# Substitutions in a minibinder against a YhcH/YjgK/YiaL family protein

An isoleucine on a target loop sits between two parts of the starting binder, touched by both its second helix and its C-terminal tail. Around it lie aromatic rings and charged side chains. The target is a YhcH/YjgK/YiaL family protein from Selenomonadaceae, and the binder is a helical miniprotein of 63 residues. All structures and binding effects described here are computed, not measured.

Target sequence: MIYGSIYHEKTYAFLPPRVQQALAFARTHDLAALPKGRNDIDGENVYVNIAHYTTGERSEKIWEAHRAYIDIHVLAEGTEKIDVSLIERMQTHPYEEDKDYVPADGAVTQTTIMRPGDFLICYPEDVHRSGVKVDEAAPLKKGIFKIRVE

Starting binder: DVEFLLRLARLLKRAMERGTIDDDGAHNVAAFLIKEFYKYLERNPGDREASEAVQELASVLPI

Folding the sequences together gives this model.
């Protein structure tokens, strides 16, 4: 996983072109103003899902991983904790291909507090649980960029 | 009990179709049911009806 800021362009210039395309889109668009759901950037290769939801307890959220796509979570409004554990440390269930969803369960090994402009890149090995409240349950708006794995 | 979980999954689907549950509520119920179904499926891995219910519930989540 990689945690950073969308505004630190030089620091992350080493990342692949499609990741750069997603981060550049995040810098040049108001993600909170985009329509909820899928917004295409480069067909099936790069798109962003705009999500609005309320943060909550860990027990109310699921663990997930993806095989076909890399996730880049970018906070537009609000804050959340995103828990991460390596897939080798997790119990997984059968892959749901049409949703690109690997169900998982296990213990938290890392937690990132996300603020507006922060990004978190989750590769297929990065099992993550989004939407965990920082303090009190609160609404947020975010982009979940999907970058096709080659 | 798996029959109770299956009934709750059907109720969620109807509530979504009728617009009587909002997105946060639907996400929370789907997340809860998925977790309970996987506890059951660990002990009953061949239950196709439960496995199919999980597939349908996954479509509710913003994943």
């Amino acid at each position: 996983m990689i945690y950073g800021s969308i505004y630190h362009e030089k620091t992350y210039a080493f990342l692949p072109p499609r990741v750069q395309q997603a981060l550049a889109f995040a810098r040049t668009h108001d993600l909170a103003a985009l329509p909820k759901g899928r917004n295409d950037i480069d067909g099936e290769n790069v798109y962003v899902n705009i999500a609005h939801y309320t943060t909550g307890e860990r027990s109310e959220k699921i663990w997930e991983a993806h095989r076909a796509y890399i996730d880049i979570h970018v906070l537009a409004e609000g804050t959340e904790k995103i828990d991460v554990s390596l897939i080798e440390r997790m119990q997984t269930h059968p892959y749901e291909e049409d949703k690109d969803y690997v169900p998982a369960d296990g213990a938290v090994t890392q937690t990132t507090i996300m603020r507006p402009g922060d990004f978190l890149i989750c590769y297929p090995e990065d099992v993550h649980r989004s939407g965990v409240k920082v303090d009190e349950a609160a609404p947020l708006k975010k982009g979940i960029f999907k970058i096709r794995v080659e | 009990d798996v029959e109770f979980l299956l009934r709750l999954a059907r109720l969620l689907k109807r509530a979504m179709e009728r617009g009587t549950i909002d997105d946060d509520g639907a996400h929370n119920v789907a997340a809860f049911l998925i977790k309970e179904f996987y506890k059951y499926l660990e002990r009953n891995p061949g239950d196709r009806e439960a496995s199919e219910a999980v597939q349908e519930l996954a479509s509710v989540l913003p994943i």

Each design is compared with the parent sequence, the best one found up to that point. Substitutions are always in the binder.

## Design 1: I63L

The binder's last residue, I63, rests against target E64 and Y101. Changing it to leucine is predicted to be helpful, and L63 enters the parent sequence. It keeps both contacts, and its backbone gains a hydrogen bond to target K146. Leucine branches farther from the backbone than isoleucine, which may let the tail settle within reach of the lysine.

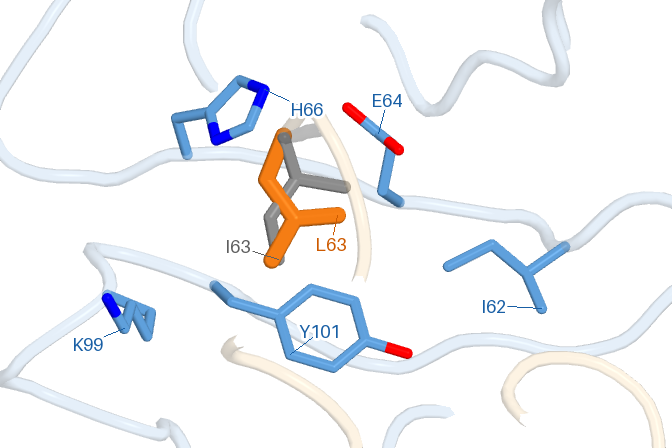
I63L beside target I62, E64, H66, K99 and Y101, with the old side chain gray, the new one orange and target residues blue. The close-ups each come from a single predicted structure, whose polar contacts are dashed; some don't hold up in repeat predictions, and the text doesn't count them.

## Design 2: E42Q

In helix 2, E42 hydrogen-bonds to target Q91 and lies against H93. The substitution to glutamine is predicted to be harmless but brings no gain, so the parent stays. Q42 makes the same contacts, suggesting that they do not need a negative charge.

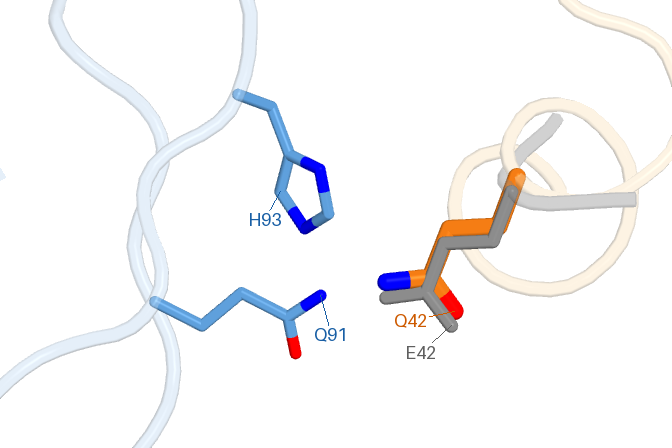
E42Q with target Q91 and H93.

## Design 3: D24N, Q55L and A58L

D24, in helix 2, touches target Y53 and T54 and hydrogen-bonds to the threonine's side chain and backbone. In helix 3, Q55 grazes target E96 and A58 meets Y101. With all three replaced, the design is expected to bind about as well as the parent, which is retained.

N24 loses the hydrogen bonds, while L55 leans on target E96 and L58 on K99 and Y101. Added packing may offset lost polar contacts, but the individual effects cannot be separated.

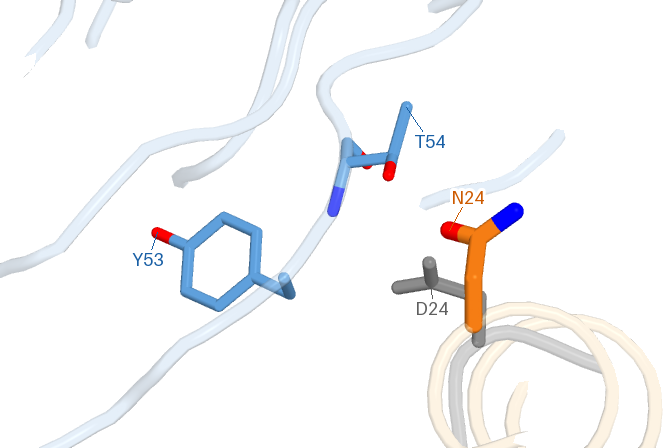
D24N with target Y53 and T54.

## Design 4: A31Y

The methyl group of A31, in helix 2, only brushes target E60 and I62. Tyrosine here is predicted to be very harmful and is discarded. Its ring does contact target E60, K61 and I62, but probably crowds the loop in doing so. More contact need not mean a better fit.

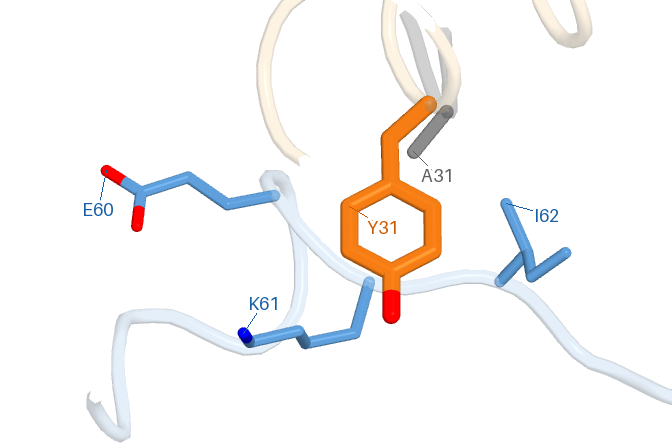
A31Y with target E60, K61 and I62.

## Design 5: Y38K, Q55M and L63V

Y38, in helix 2, lies against target H93 and P103 and hydrogen-bonds to E96. Q55 skims target E96, and L63 meets E64 and Y101. The triple variant is expected to be a much weaker binder and is dropped.

The binder shifts on the target. K38 bonds to the backbone of target K61, M55 meets H93, and V63 moves to N49 and I144. Binder D23 loses its salt bridge with target K36, and D24 pairs with that lysine instead of bonding to T54. Losing packing at both 38 and 63 may unseat the binder, though no single substitution can be blamed.

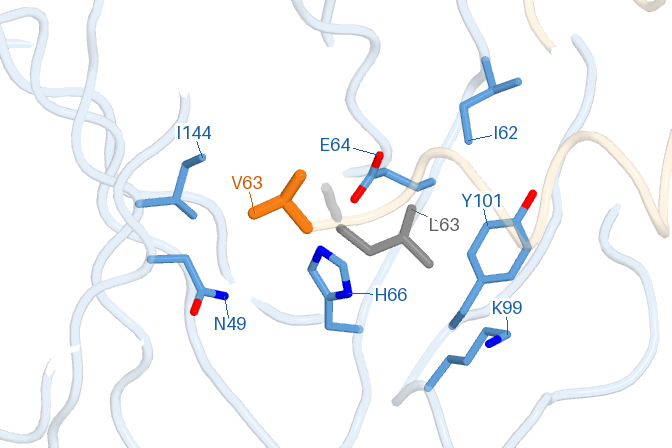
L63V with target N49, I62, E64, H66, K99, Y101 and I144.

## Design 6: A58R

A58 sits against the ring of target Y101. Arginine in its place is predicted to be very harmful, so alanine stays. The complex cannot be modelled with confidence, leaving the new contacts unknown. Since leucine was tolerated in design 3, the difficulty may be arginine's length or its charge near target K99.

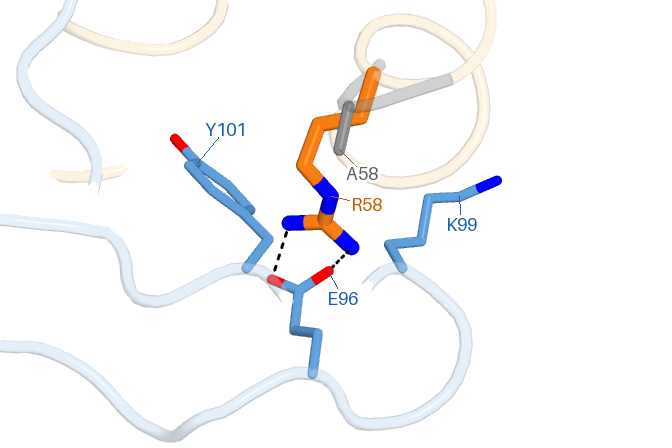
A58R with target E96, K99 and Y101.

## Design 7: P62K

Binder P62, in the tail, lightly touches target A51, Y53 and I144. With lysine here, the design is expected to be a far weaker binder and is set aside. Again no reliable arrangement emerges. Proline may hold the tail in shape, whereas lysine loosens it and brings a charge to a largely nonpolar patch.

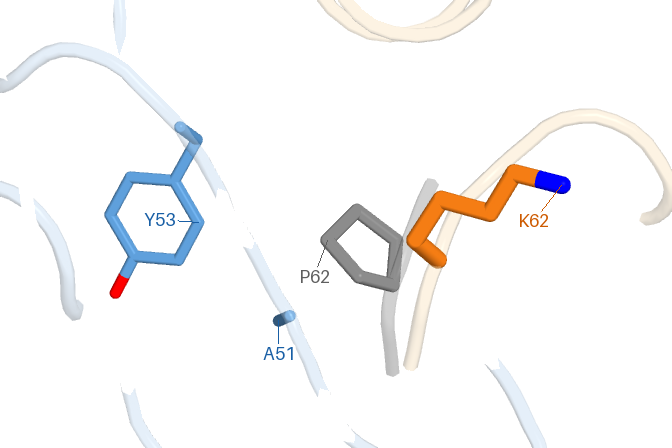
P62K with target A51 and Y53.

## Design 8: H27M

H27, in helix 2, makes only glancing contact with target Y53. Methionine is predicted to be helpful, and the parent sequence now carries M27 as well as L63. The new side chain settles against Y53, while binder P62 packs more closely on target A51 and Y53. A flexible, nonpolar thioether probably fits this aromatic surface better than histidine's polar ring.

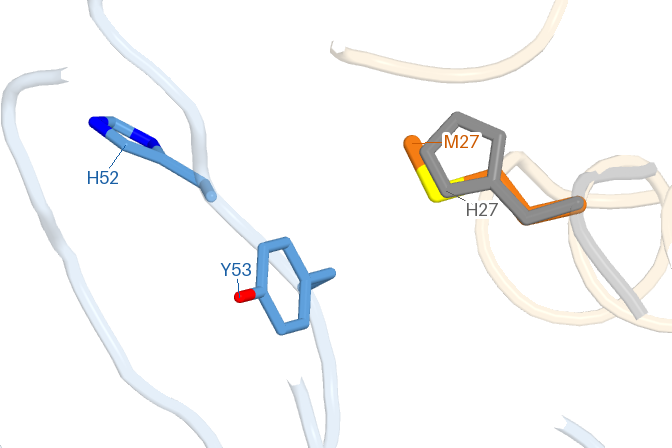
H27M with target H52 and Y53.

## Design 9: Y38R

Arginine replaces Y38, which covers target H93 and P103 and bonds to E96. The result is expected to be a weaker binder and is not kept. R38 retains the packing and forms a salt bridge with E96, but binder M27 loses its contact with target Y53, and Q55 its hydrogen bond to E96. The ion pair may not repay those losses and the cost of shielding a charge from water.

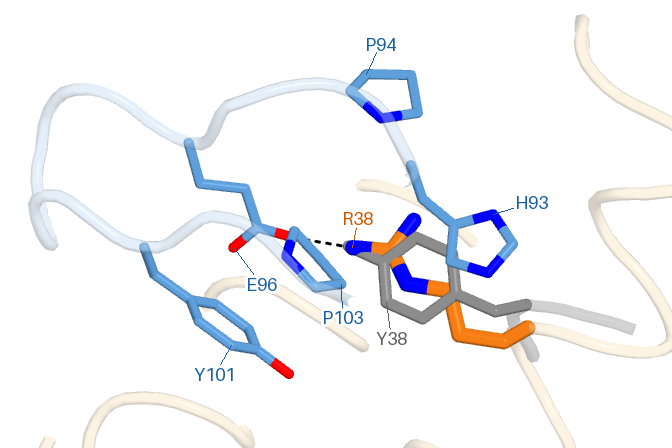
Y38R with target H93, P94, E96, Y101 and P103.

## Design 10: D24G, Y38F and L63I

These substitutions alter D24, which bonds to target T54; Y38, which meets H93, P103 and E96; and L63, which lies on E64 and Y101. Together they are predicted to be very harmful, and the parent stands.

G24 has no lasting target contact, F38 cannot hydrogen-bond to E96, and binder M27 leaves target Y53. Glycine may also destabilize helix 2, but its share of the loss is unknown. I63 keeps the backbone bond to target K146, so that bond alone is unlikely to explain leucine's advantage in design 1.

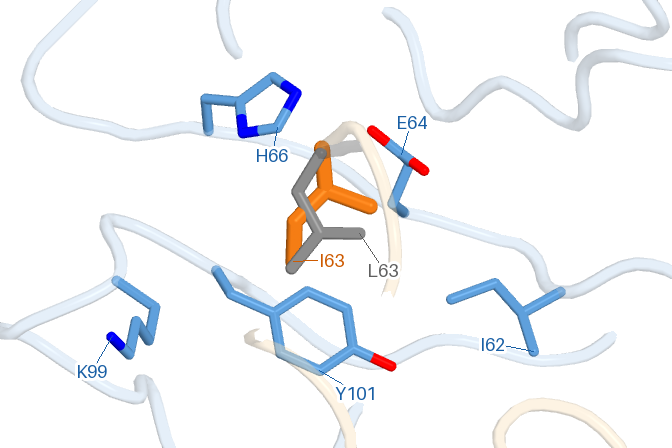
L63I with target I62, E64, H66, K99 and Y101.

## Design 11: Q55G

In the current parent, Q55 hydrogen-bonds to target E96. Removing its side chain is predicted to be harmless, with no gain to carry forward. G55 scarcely reaches target E96 and K99, so the lost bond seems to contribute little, perhaps because water can replace it.

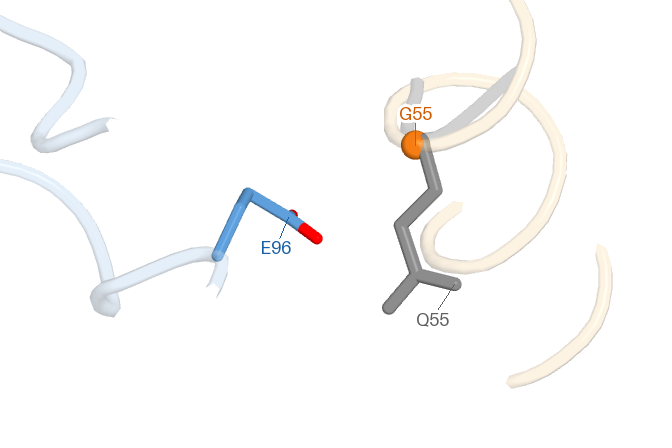
Q55G with target E96.

## Design 12: A31S

Serine adds a hydroxyl to A31, which sits just within reach of target E60 and I62. This variant is expected to be neither a stronger nor a weaker binder, and the parent is unchanged. S31 makes the same faint contacts, although binder M27 slips off target Y53. Unlike tyrosine, serine is apparently small enough to fit.

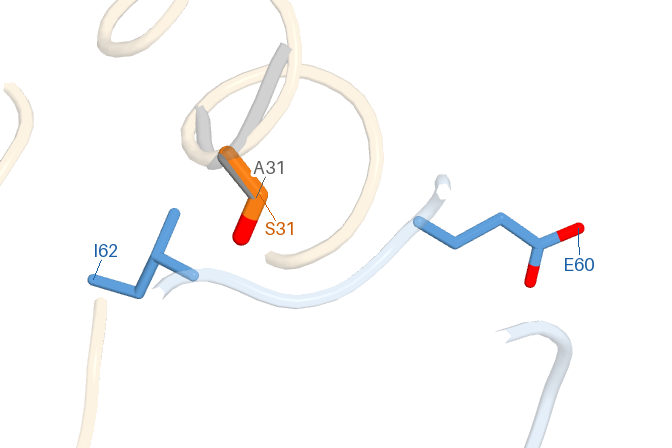
A31S with target E60 and I62.

## Design 13: A31S, K35I and Y38L

All three positions lie along helix 2. A31 brushes target E60 and I62; K35 touches I62 and hydrogen-bonds to the backbone of S59 and K61; and Y38 meets H93, P103 and E96. The combination is expected to be a stronger binder, and all three substitutions enter the parent sequence.

S31 remains in light contact. I35 gives up the hydrogen bonds and packs against target E60 and I62, with binder I34 also reaching I62. L38 keeps H93 and P103 but loses the bond to E96. Binder E42 leaves target Q91 and H93 and ends up near the like-charged D105.

Nonpolar packing around target I62 plausibly outweighs the lost hydrogen bonds. Because A31S alone made little difference, the gain probably involves K35I, Y38L or both.

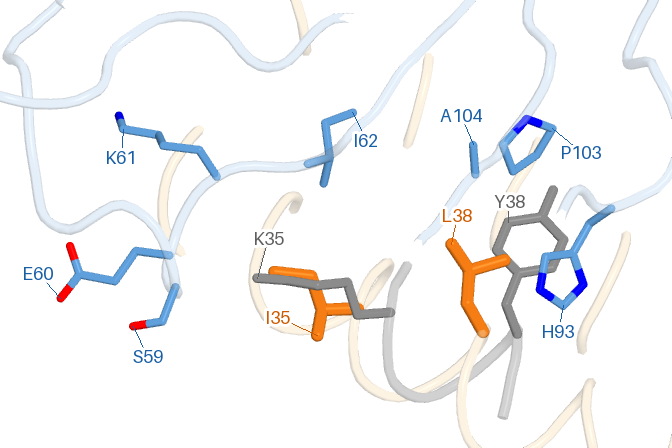
K35I and Y38L with target S59, E60, K61, I62, H93, P103 and A104.

## Design 14: L38V

L38 spans target H93 and P103. Shortening it to valine is predicted to be harmful, so leucine remains. V38 touches H93 but no longer P103. Its shorter reach is a likely cause, and valine is also less suited to a helix.

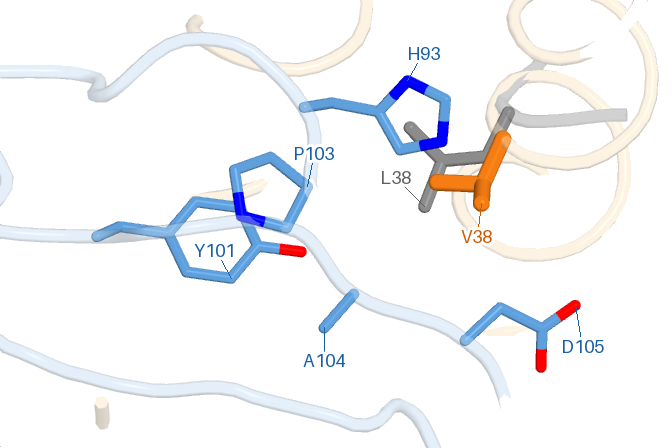
L38V with target H93, Y101, P103, A104 and D105.

## Design 15: Q55G

Q55 now rests on target E96 and hydrogen-bonds to D98. In this setting, glycine is predicted to be harmless and offers no advantage, so the parent keeps Q55. G55 hardly contacts target E96 and K99. As in design 11, the glutamine's hydrogen bond appears dispensable.

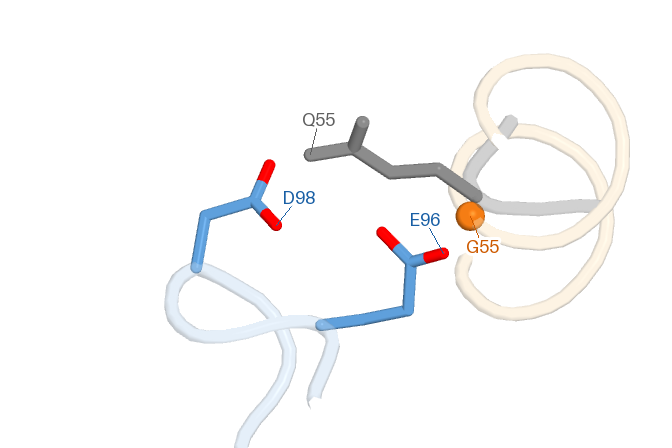
Q55G with target E96 and D98.

## Design 16: E42S, Q55G and S59D

E42 lies near the negative charge of target D105, Q55 contacts E96 and D98, and binder S59, in helix 3, grazes target K99. Replacing all three is expected to leave binding about the same, and the parent is kept.

S42 removes the like-charge pairing, G55 gives up most of its contact, and D59 forms a salt bridge with target K99. These changes may cancel, or each may matter little because water screens charges at the edge of an interface.

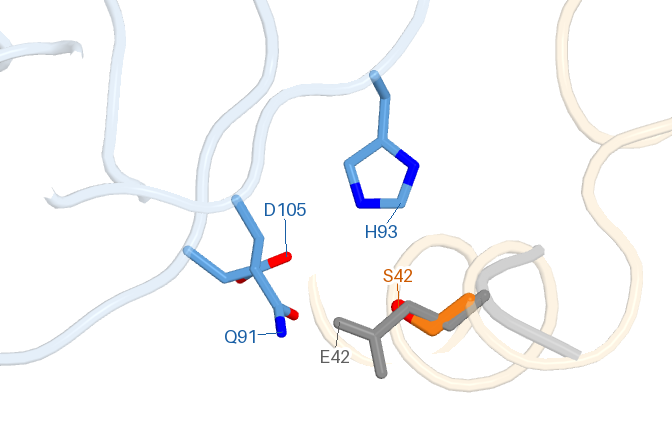
E42S with target Q91, H93 and D105.

## The final sequence

The best design overall is design 13, which carries H27M, A31S, K35I, Y38L and I63L. It is expected to be a much stronger binder than the starting sequence, and its interface is modelled with confidence.

Final binder: DVEFLLRLARLLKRAMERGTIDDDGAMNVASFLIIEFLKYLERNPGDREASEAVQELASVLPL

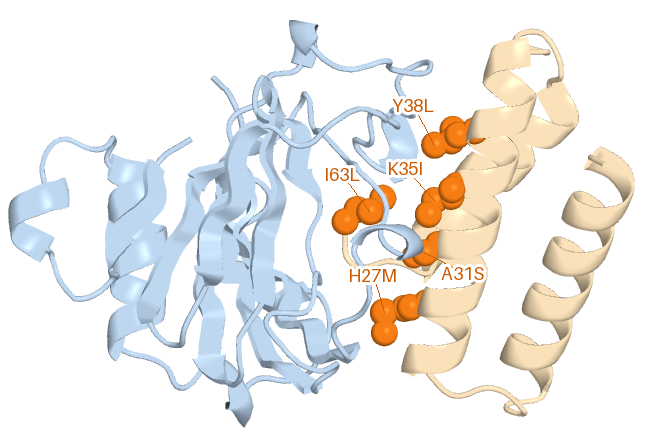
The final complex, with the target pale blue, the binder pale orange and side chains that differ from the start as orange spheres.

## What this target wants from a binder

The predictions favor well-fitted nonpolar side chains along helix 2 and the tail. On the helix, methionine at 27 meets target Y53, isoleucines at 34 and 35 meet I62, and leucine at 38 reaches both H93 and P103. In the tail, L61 also touches target I62, P62 lies on A51 and Y53, and leucine at 63 rests on Y101 with its backbone bonded to K146.

Binder D23 and D24 supply polar contacts to target K36 and T54, although neither is tested alone. Position 31 does best with a small residue, and alanine suffices at 58. Positions 42, 55 and 59 appear more forgiving.

The predictions disfavor a bulky ring at 31, arginine or valine at 38, arginine at 58 and lysine at 62. An added salt bridge does not by itself make a design better here, and shape and packing appear to count for more.